Target: Dockerin domain-containing protein from Ruminococcus sp.

Target sequence: MKLVGGSGENPDNPDNPDIKPTLLGDVTLDGVVDVRDVTMLNQYIVKMTDFDDQQLANGDIIKDSKVDLKDLGQLKKYIIKLIDSLG

Starting minibinder sequence: SEDEAKKIKKKILKNIEKMEALSDKVNAIPEKVKKKAGKLIKAGKAEKVDEGDPDAPDIYIIIKVHFLQQESNALLIEYLAILKAIEAAEANS

Modelled complex:
């Protein structure tokens, strides 16, 4: 829900269902993880755009409840096959 | 060529390091200031920062991230194109 995402709130799951990633790294929400996701994740980080709760869940690759430059670094490593998986 | 792919991979890895090193600084910037910088980038005005703006140092950090990512995208596209060509050559052999 909009009130849960984007504000730095603790993502506590006892009171409501947690939003789970549909595919880690897929912030374009098209079912594929590629360079377009790198572009969109960076657009969020530099605040050219906002993310909804699903995009935030898919972008939190390091699982620290932040979507930032560390997640972007992991995504790039995955795309160039330096790492085999995102999660 | 495979030698070019290795050189580009090194540049991608260095770019990743540079951008990850900025993570704490970017996280410390207030969201309002990040949005101000994002508007400048979206409008094509990243080179027109008002130096009298007390937020200018933070805006410059966000703009640096933007330009580092532009370099990254170009390197990623080139690298993946070379890998695709290598895979196609191997499939034909």
């Amino acid at each position: 829900m909009k009130l849960v995402g984007g504000s730095g709130e603790n993502p506590d799951n006892p009171d409501n269902p947690d939003i789970k990633p549909t595919l880690l790294g897929d912030v374009t929400l098209d079912g594929v993880v590629d360079v377009r996701d790198v572009t969109m994740l960076n657009q969020y980080i530099v605040k050219m755009t906002d993310f909804d709760d699903q995009q935030l869940a898919n972008g939190d690759i390091i699982k620290d409840s932040k979507v930032d430059l560390k997640d972007l670094g992991q995504l790039k490593k995955y795309i160039i096959k330096l790492i085999d998986s995102l999660g | 060529s495979e030698d070019e792919a290795k050189k580009i991979k090194k540049k991608i890895l260095k770019n990743i390091e540079k951008m990850e090193a900025l993570s704490d600084k970017v996280n410390a910037i207030p969201e309002k200031v990040k949005k101000k910088a994002g508007k400048l980038i979206k409008a094509g005005k990243a080179e027109k920062v008002d130096e009298g703006d007390p937020d200018a140092p933070d805006i410059y950090i966000i703009i640096k991230v933007h330009f580092l990512q532009q370099e990254s995208n170009a390197l990623l596209i080139e690298y993946l194109a070379i890998l695709k060509a290598i895979e196609a050559a191997e499939a034909n052999s």

All structures and outcomes here are computed predictions, with no experiment to confirm them.

## Round 1: position 34

Lys34→Ile replaces a lysine in binder helix 2 that rests against target Lys47. My guess from the prediction is that it weakens binding, so the starting design remains the parent. Ile34 touches target Val46 and Lys47, but binder Ile41 loses Val46, so the new contact may come at the expense of a better one.

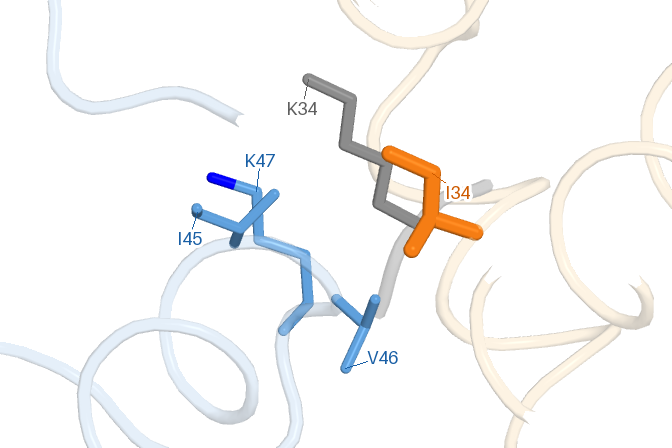
Lys34→Ile beside target Ile45, Val46 and Lys47, with the old side chain gray, the new one orange and target residues blue. The close-ups each come from a single predicted structure, whose polar contacts are dashed; some don't hold up in repeat predictions, and the text doesn't count them.

## Round 2: position 73

Asn73→Val, in helix 3, replaces a hydrogen-bond partner of target Thr39. The predicted consequence is roughly preserved binding, and the parent stays. Val73 only grazes target Val35 and Thr39, and binder Ile41 loses Val46. The hydrogen bond seems to contribute little.

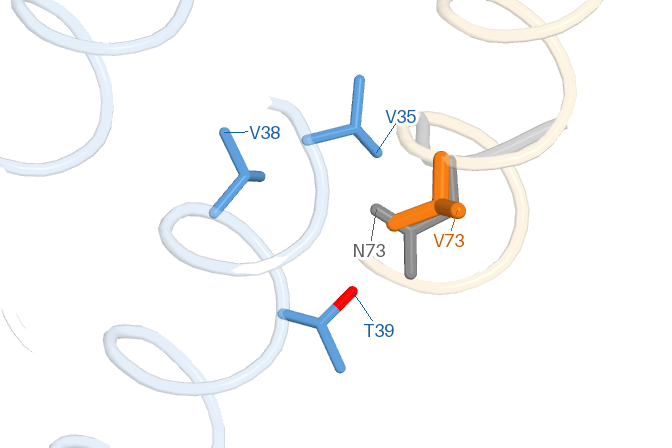
Asn73→Val with target Val35, Val38 and Thr39.

## Round 3: position 31

Glu31→Asp shortens a helix 2 side chain that lies against target Lys47. Predicted affinity goes down, and the change is dropped. Asp31 keeps the negative charge but hardly reaches Lys47, which suggests that glutamate's extra length matters.

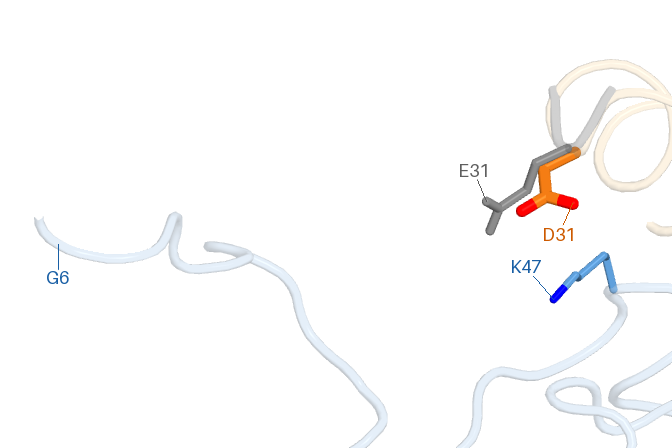
Glu31→Asp with target Gly6 and Lys47.

## Round 4: positions 19 and 76

Met19→Gln + Leu76→Ile alters two binder helices. Met19, in helix 1, only brushes target Asn42, Leu69, Leu72 and Lys76, while Leu76, in helix 3, contacts target Val38 and Lys76. I expect the pair to strengthen binding, and it becomes the parent.

Gln19 lies against target Leu69 and Leu72 and hydrogen-bonds to Lys76 and the Leu69 backbone. Ile76 touches target Lys76 and Ile80. Binder His66 gains a hydrogen bond to target Asn42, while binder Asn73 loses its bond to Thr39. An amide may suit the polar groups around position 19, but this round cannot divide the credit.

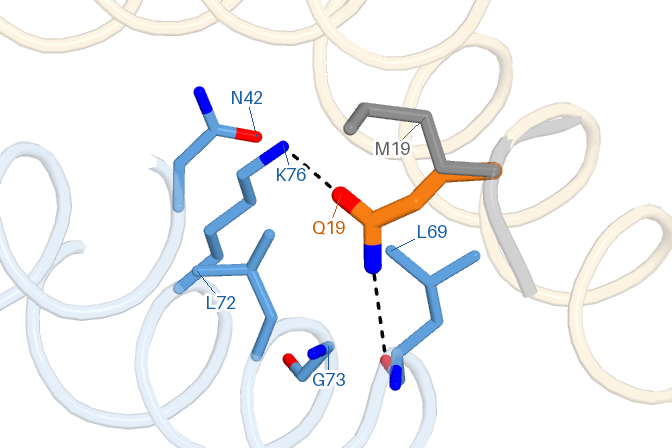
Met19→Gln among target Asn42, Leu69, Leu72, Gly73 and Lys76.

## Round 5: position 23

Ser23→Asn enlarges a helix 1 residue that touches target Lys70. The modelled consequence is stronger binding, and the change joins the parent. Asn23 sits against target Asp68 and Leu69, hydrogen-bonding to Asp68 and the Leu69 backbone. Binder Gln19 gives up that backbone bond and its Leu72 contact, binder Glu20 leaves target Gly73, and binder Asn73 regains Thr39. The likely benefit is an amide that can both donate and accept hydrogen bonds at the start of a target helix.

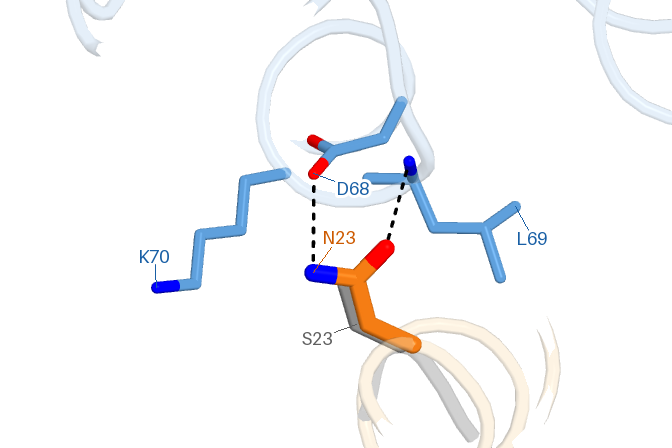
Ser23→Asn with target Asp68, Leu69 and Lys70.

## Round 6: position 79

Tyr79→Asp replaces a helix 3 ring resting on target Ile80. Computed affinity falls, so tyrosine stays. Asp79 still touches Ile80, binder Lys9 bonds to that residue's backbone, and binder Leu13 reaches target Lys77. Even so, a small charged group is probably a poor cover for a hydrophobic side chain.

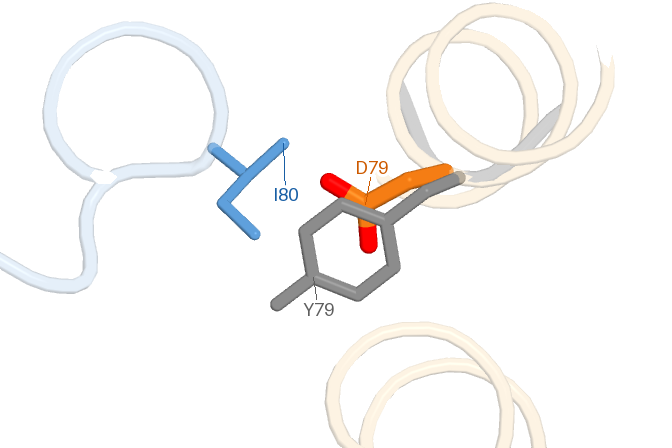
Tyr79→Asp beside target Ile80.

## Round 7: position 19

Gln19→Trp replaces the helix 1 amide that touches target Leu69 and hydrogen-bonds to Lys76. My reading of the prediction is that binding weakens greatly, and the parent stands. The variant cannot be placed reliably on the target, so its contacts are unknown. The indole may be too bulky for this site.

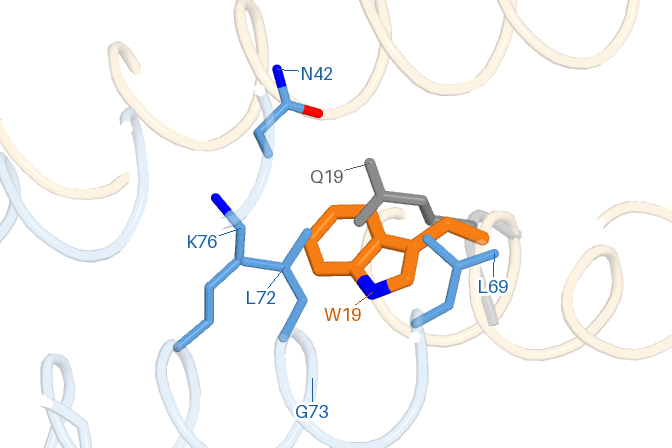
Gln19→Trp with target Asn42, Leu69, Leu72, Gly73 and Lys76.

## Round 8: position 69

Gln69→Thr shortens a helix 3 residue that contacts target Asn42 and hydrogen-bonds to Lys76. The predicted result is strengthened binding, and the change is carried forward. Thr69 stays against Asn42 and now hydrogen-bonds to it in place of Lys76. Binder Glu20 recovers target Gly73, and binder Asn73 gains target Val35. A shorter, less flexible side chain may let both binder helices settle more snugly.

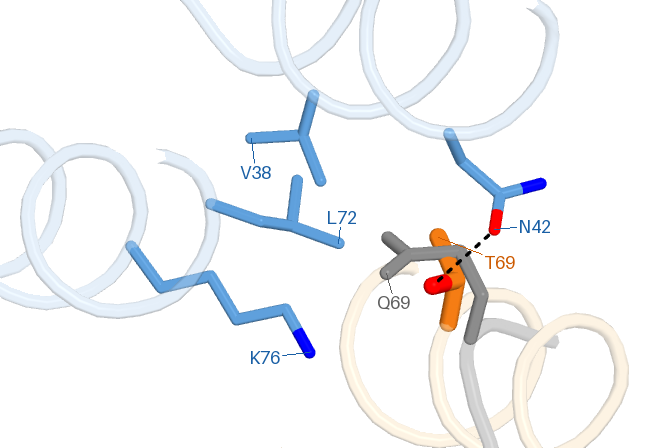
Gln69→Thr among target Val38, Asn42, Leu72 and Lys76.

## Round 9: position 19

Gln19→Phe puts a ring where helix 1 touches target Leu69 and bonds to Lys76. Predicted affinity drops sharply, and glutamine is retained. Phe19 contacts target Leu69, Leu72 and Lys76, binder Glu20 forms a salt bridge with target Lys77, and binder Ile77 reaches Val35. These gains apparently cannot offset the added bulk or the lost polar partner for Lys76.

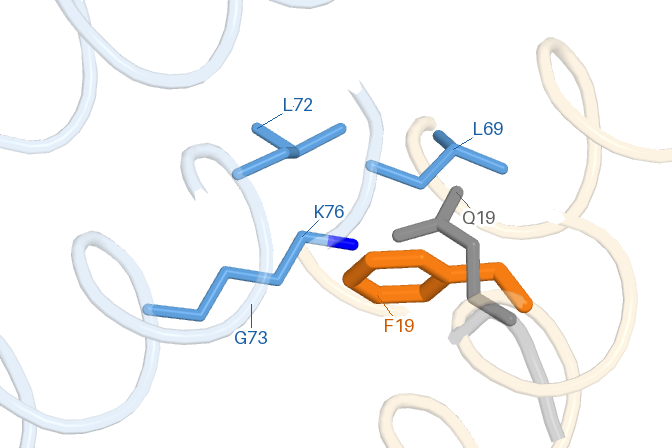
Gln19→Phe with target Leu69, Leu72, Gly73 and Lys76.

## Round 10: positions 34 and 62

Lys34→Met + Ile62→Val alters a helix 2 contact with target Lys47 and a helix 3 contact with target Val46. I expect the pair to leave binding about unchanged, and it is not adopted. Met34 touches both target residues, and Val62 keeps Val46. Binder Asn27 and Ile77 gain target Lys66 and Val35, respectively, while binder Glu31 and Lys35 lose Lys47, including Glu31's salt bridge. The gains and losses may cancel.

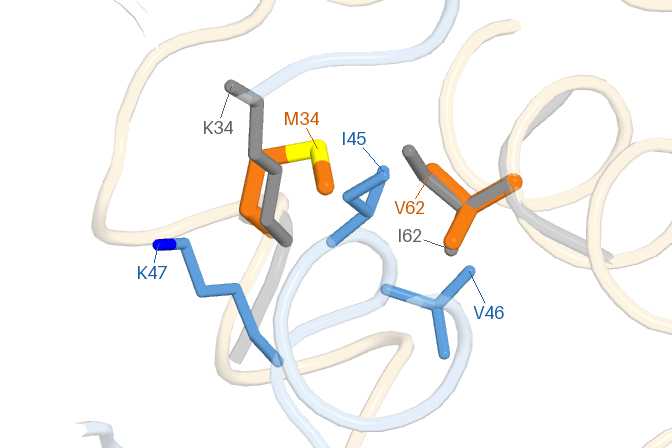
Lys34→Met + Ile62→Val with target Ile45, Val46 and Lys47.

## Round 11: positions 12 and 19

Ile12→Ser + Gln19→Trp changes helix 1, where Ile12 covers target Ile80 and Gln19 engages target Leu69 and Lys76. The computed consequence is much weaker binding, and neither change is kept. There is no dependable bound arrangement to inspect. Tryptophan alone behaves similarly in round 7, so the serine's effect is unknown.

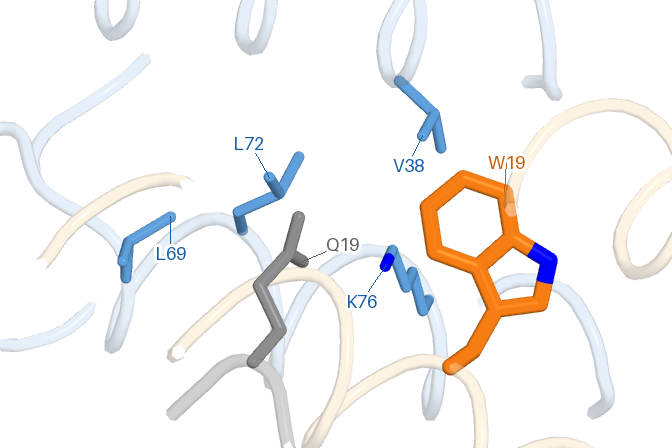
Gln19→Trp, with the variant laid onto the parent's pose, near target Val38, Leu69, Leu72 and Lys76.

## Round 12: position 76

Ile76→Leu restores the starting residue where helix 3 meets target Lys76 and Ile80. Modelled affinity is down, so isoleucine stays. Leu76 trades both contacts for target Val35. Binder Lys9, Glu20 and Leu80 pick up target Ile80, Lys77 and Ile79, respectively, without making up the difference. This reversal supports Ile76 in its own right, perhaps because its branching directs it toward Lys76 and Ile80.

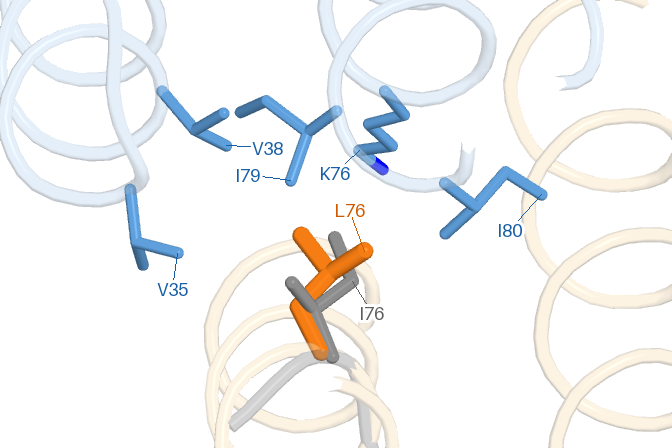
Ile76→Leu among target Val35, Val38, Lys76, Ile79 and Ile80.

## Round 13: position 66

His66→Leu replaces a helix 3 hydrogen-bond partner of target Asn42. My guess from the model is that it weakens binding severely, and the parent is unchanged. Leu66 contacts target Val46 and Met48 instead. Helix 3 gains contacts with target Val38 and Val35, but in helix 2, Glu31 loses its salt bridge to target Lys47, Lys35 leaves that lysine, and Ile41 leaves Val46. The histidine's bond may help position both helices.

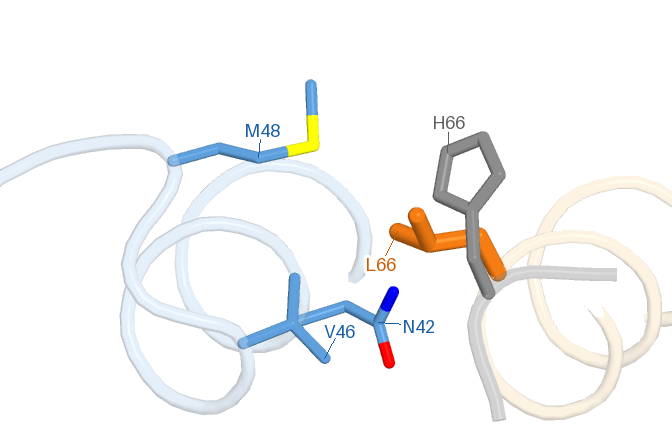
His66→Leu with target Asn42, Val46 and Met48.

## Round 14: position 41

Ile41→Leu reshapes a helix 2 side chain lying on target Val46 and Met48. The predicted consequence is essentially preserved binding, and the parent keeps isoleucine. Leu41 holds both contacts. Binder His66 gains Met48 as binder Lys42 loses its packing there, and binder Glu20 pairs with target Lys77. This hydrophobic patch seems to accept either shape.

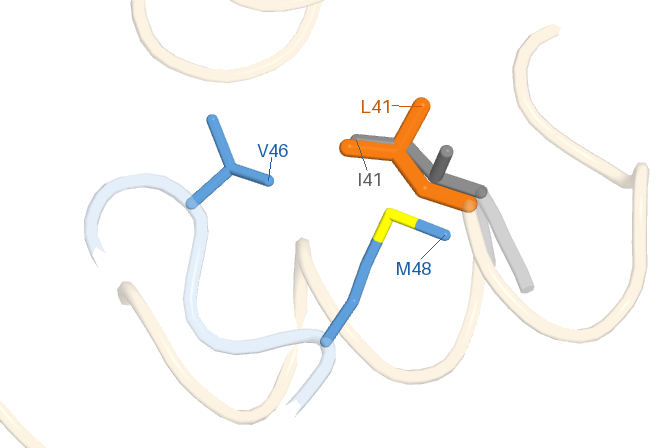
Ile41→Leu beside target Val46 and Met48.

## Round 15: position 19

Gln19→Met returns the original residue to the helix 1 site that touches target Leu69 and bonds to Lys76. Predicted affinity declines, and the reversal is discarded. Met19 lies against target Leu69, Leu72 and Lys76 without a hydrogen bond. Binder Asn15 also loses its bond to Lys76, although binder Thr69 gains one and binder Glu20 pairs with Lys77. Since methionine is close to glutamine in size, polarity probably matters here as well as fit.

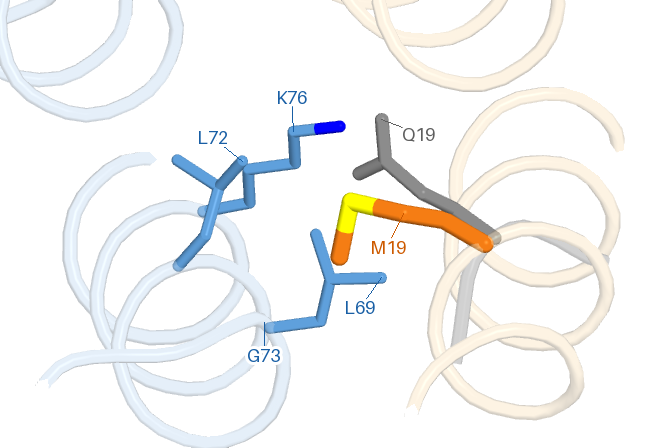
Gln19→Met with target Leu69, Leu72, Gly73 and Lys76.

## Round 16: position 16

Ile16→Arg adds a charge where helix 1 lies across target Gly73, Lys76 and Lys77. I expect far weaker binding, so isoleucine remains. Arg16 keeps Gly73 and Lys77 but loses Lys76, and its positive charge sits close to that of Lys77. Elsewhere, binder Ile77 gains target Val35 and binder Lys42 loses its packing against Met48. Charge repulsion is the likeliest cause.

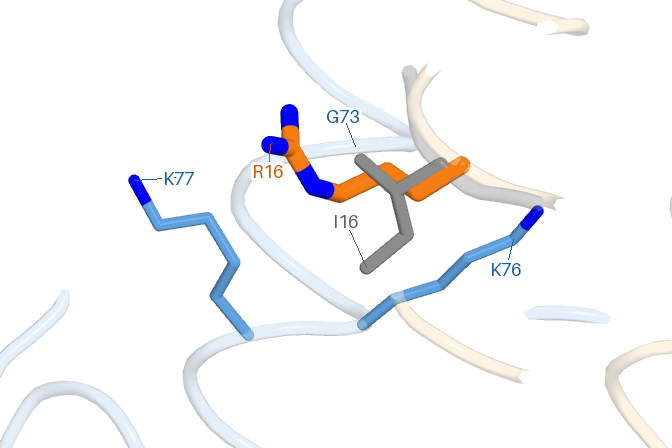
Ile16→Arg with target Gly73, Lys76 and Lys77.

## Round 17: position 73

Asn73→Val is applied to the current parent, where this helix 3 asparagine touches target Val35 and bonds to Thr39. Computed affinity is about flat, and the change is left out. Val73 contacts target Val35 and Val38, and binder Ile77 also reaches Val35. Hydrophobic contact plausibly compensates for the hydrogen bond.

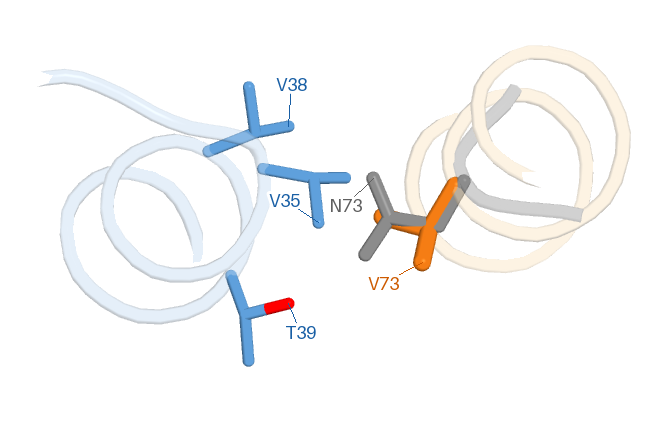
Asn73→Val beside target Val35, Val38 and Thr39.

## Round 18: positions 12 and 73

Ile12→Met + Asn73→Phe changes a helix 1 contact with target Ile80 and a helix 3 contact with target Val35 and Thr39. The predicted consequence is greatly weakened binding, and the parent stands. Met12 touches target Lys76, Ile80 and Leu82, Phe73 covers target Val35, Val38 and Thr39, and binder Lys9 and Leu13 add contacts around Leu82. However, binder Ser72 loses its hydrogen bond to target Lys76, binder Ile76 leaves that lysine, and binder Glu20 leaves Gly73. The new side chains may lever the central interface apart, though neither can be blamed alone.

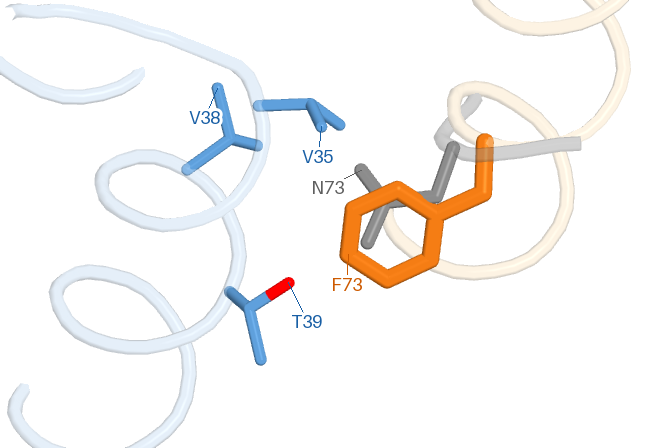
Asn73→Phe with target Val35, Val38 and Thr39.

## The resulting design

The best design carries Met19→Gln + Ser23→Asn + Gln69→Thr + Leu76→Ile. It is predicted to bind far better than the start, with a confidently modelled interface.

Final sequence: SEDEAKKIKKKILKNIEKQEALNDKVNAIPEKVKKKAGKLIKAGKAEKVDEGDPDAPDIYIIIKVHFLTQESNALIIEYLAILKAIEAAEANS

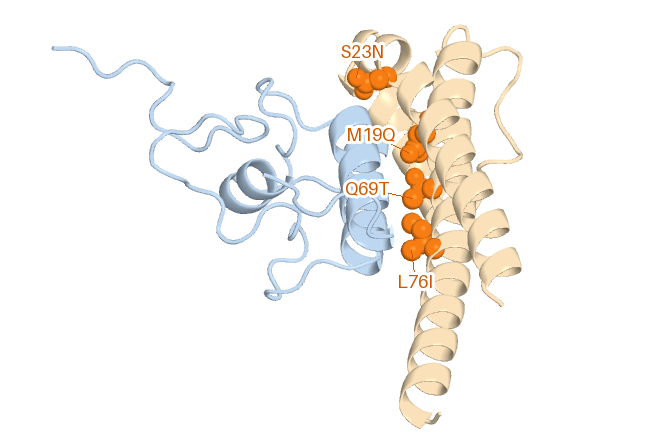
The whole final complex, with the target pale blue, the binder pale orange and side chains that differ from the start as orange spheres.

## What the target wants

The predictions favor a polar center with well-placed hydrogen bonds: binder Gln19 to target Lys76, Asn23 to target Asp68 and the Leu69 backbone, and His66 and Thr69 to target Asn42. Binder Asn15 and Ser72 also bond to Lys76, though neither is varied here.

Around that center, they favor hydrophobic side chains, with binder Ile16 across target Gly73, Lys76 and Lys77, and binder Ile76 and Tyr79 on target Ile80. Binder Ile12 shares that patch but is never changed alone. At binder position 31, glutamate is preferred, probably for its reach to target Lys47. Leucine at 41 and valine at 73 are tolerated without clear gain.

In the binder, the predictions argue against nonpolar and especially aromatic residues at 19, arginine at 16, leucine at 66 or 76, aspartate at 31 or 79, isoleucine at 34, and Met12 combined with Phe73. Extra hydrophobic contact is not predicted to repay the loss of the central hydrogen bonds from Gln19 and His66.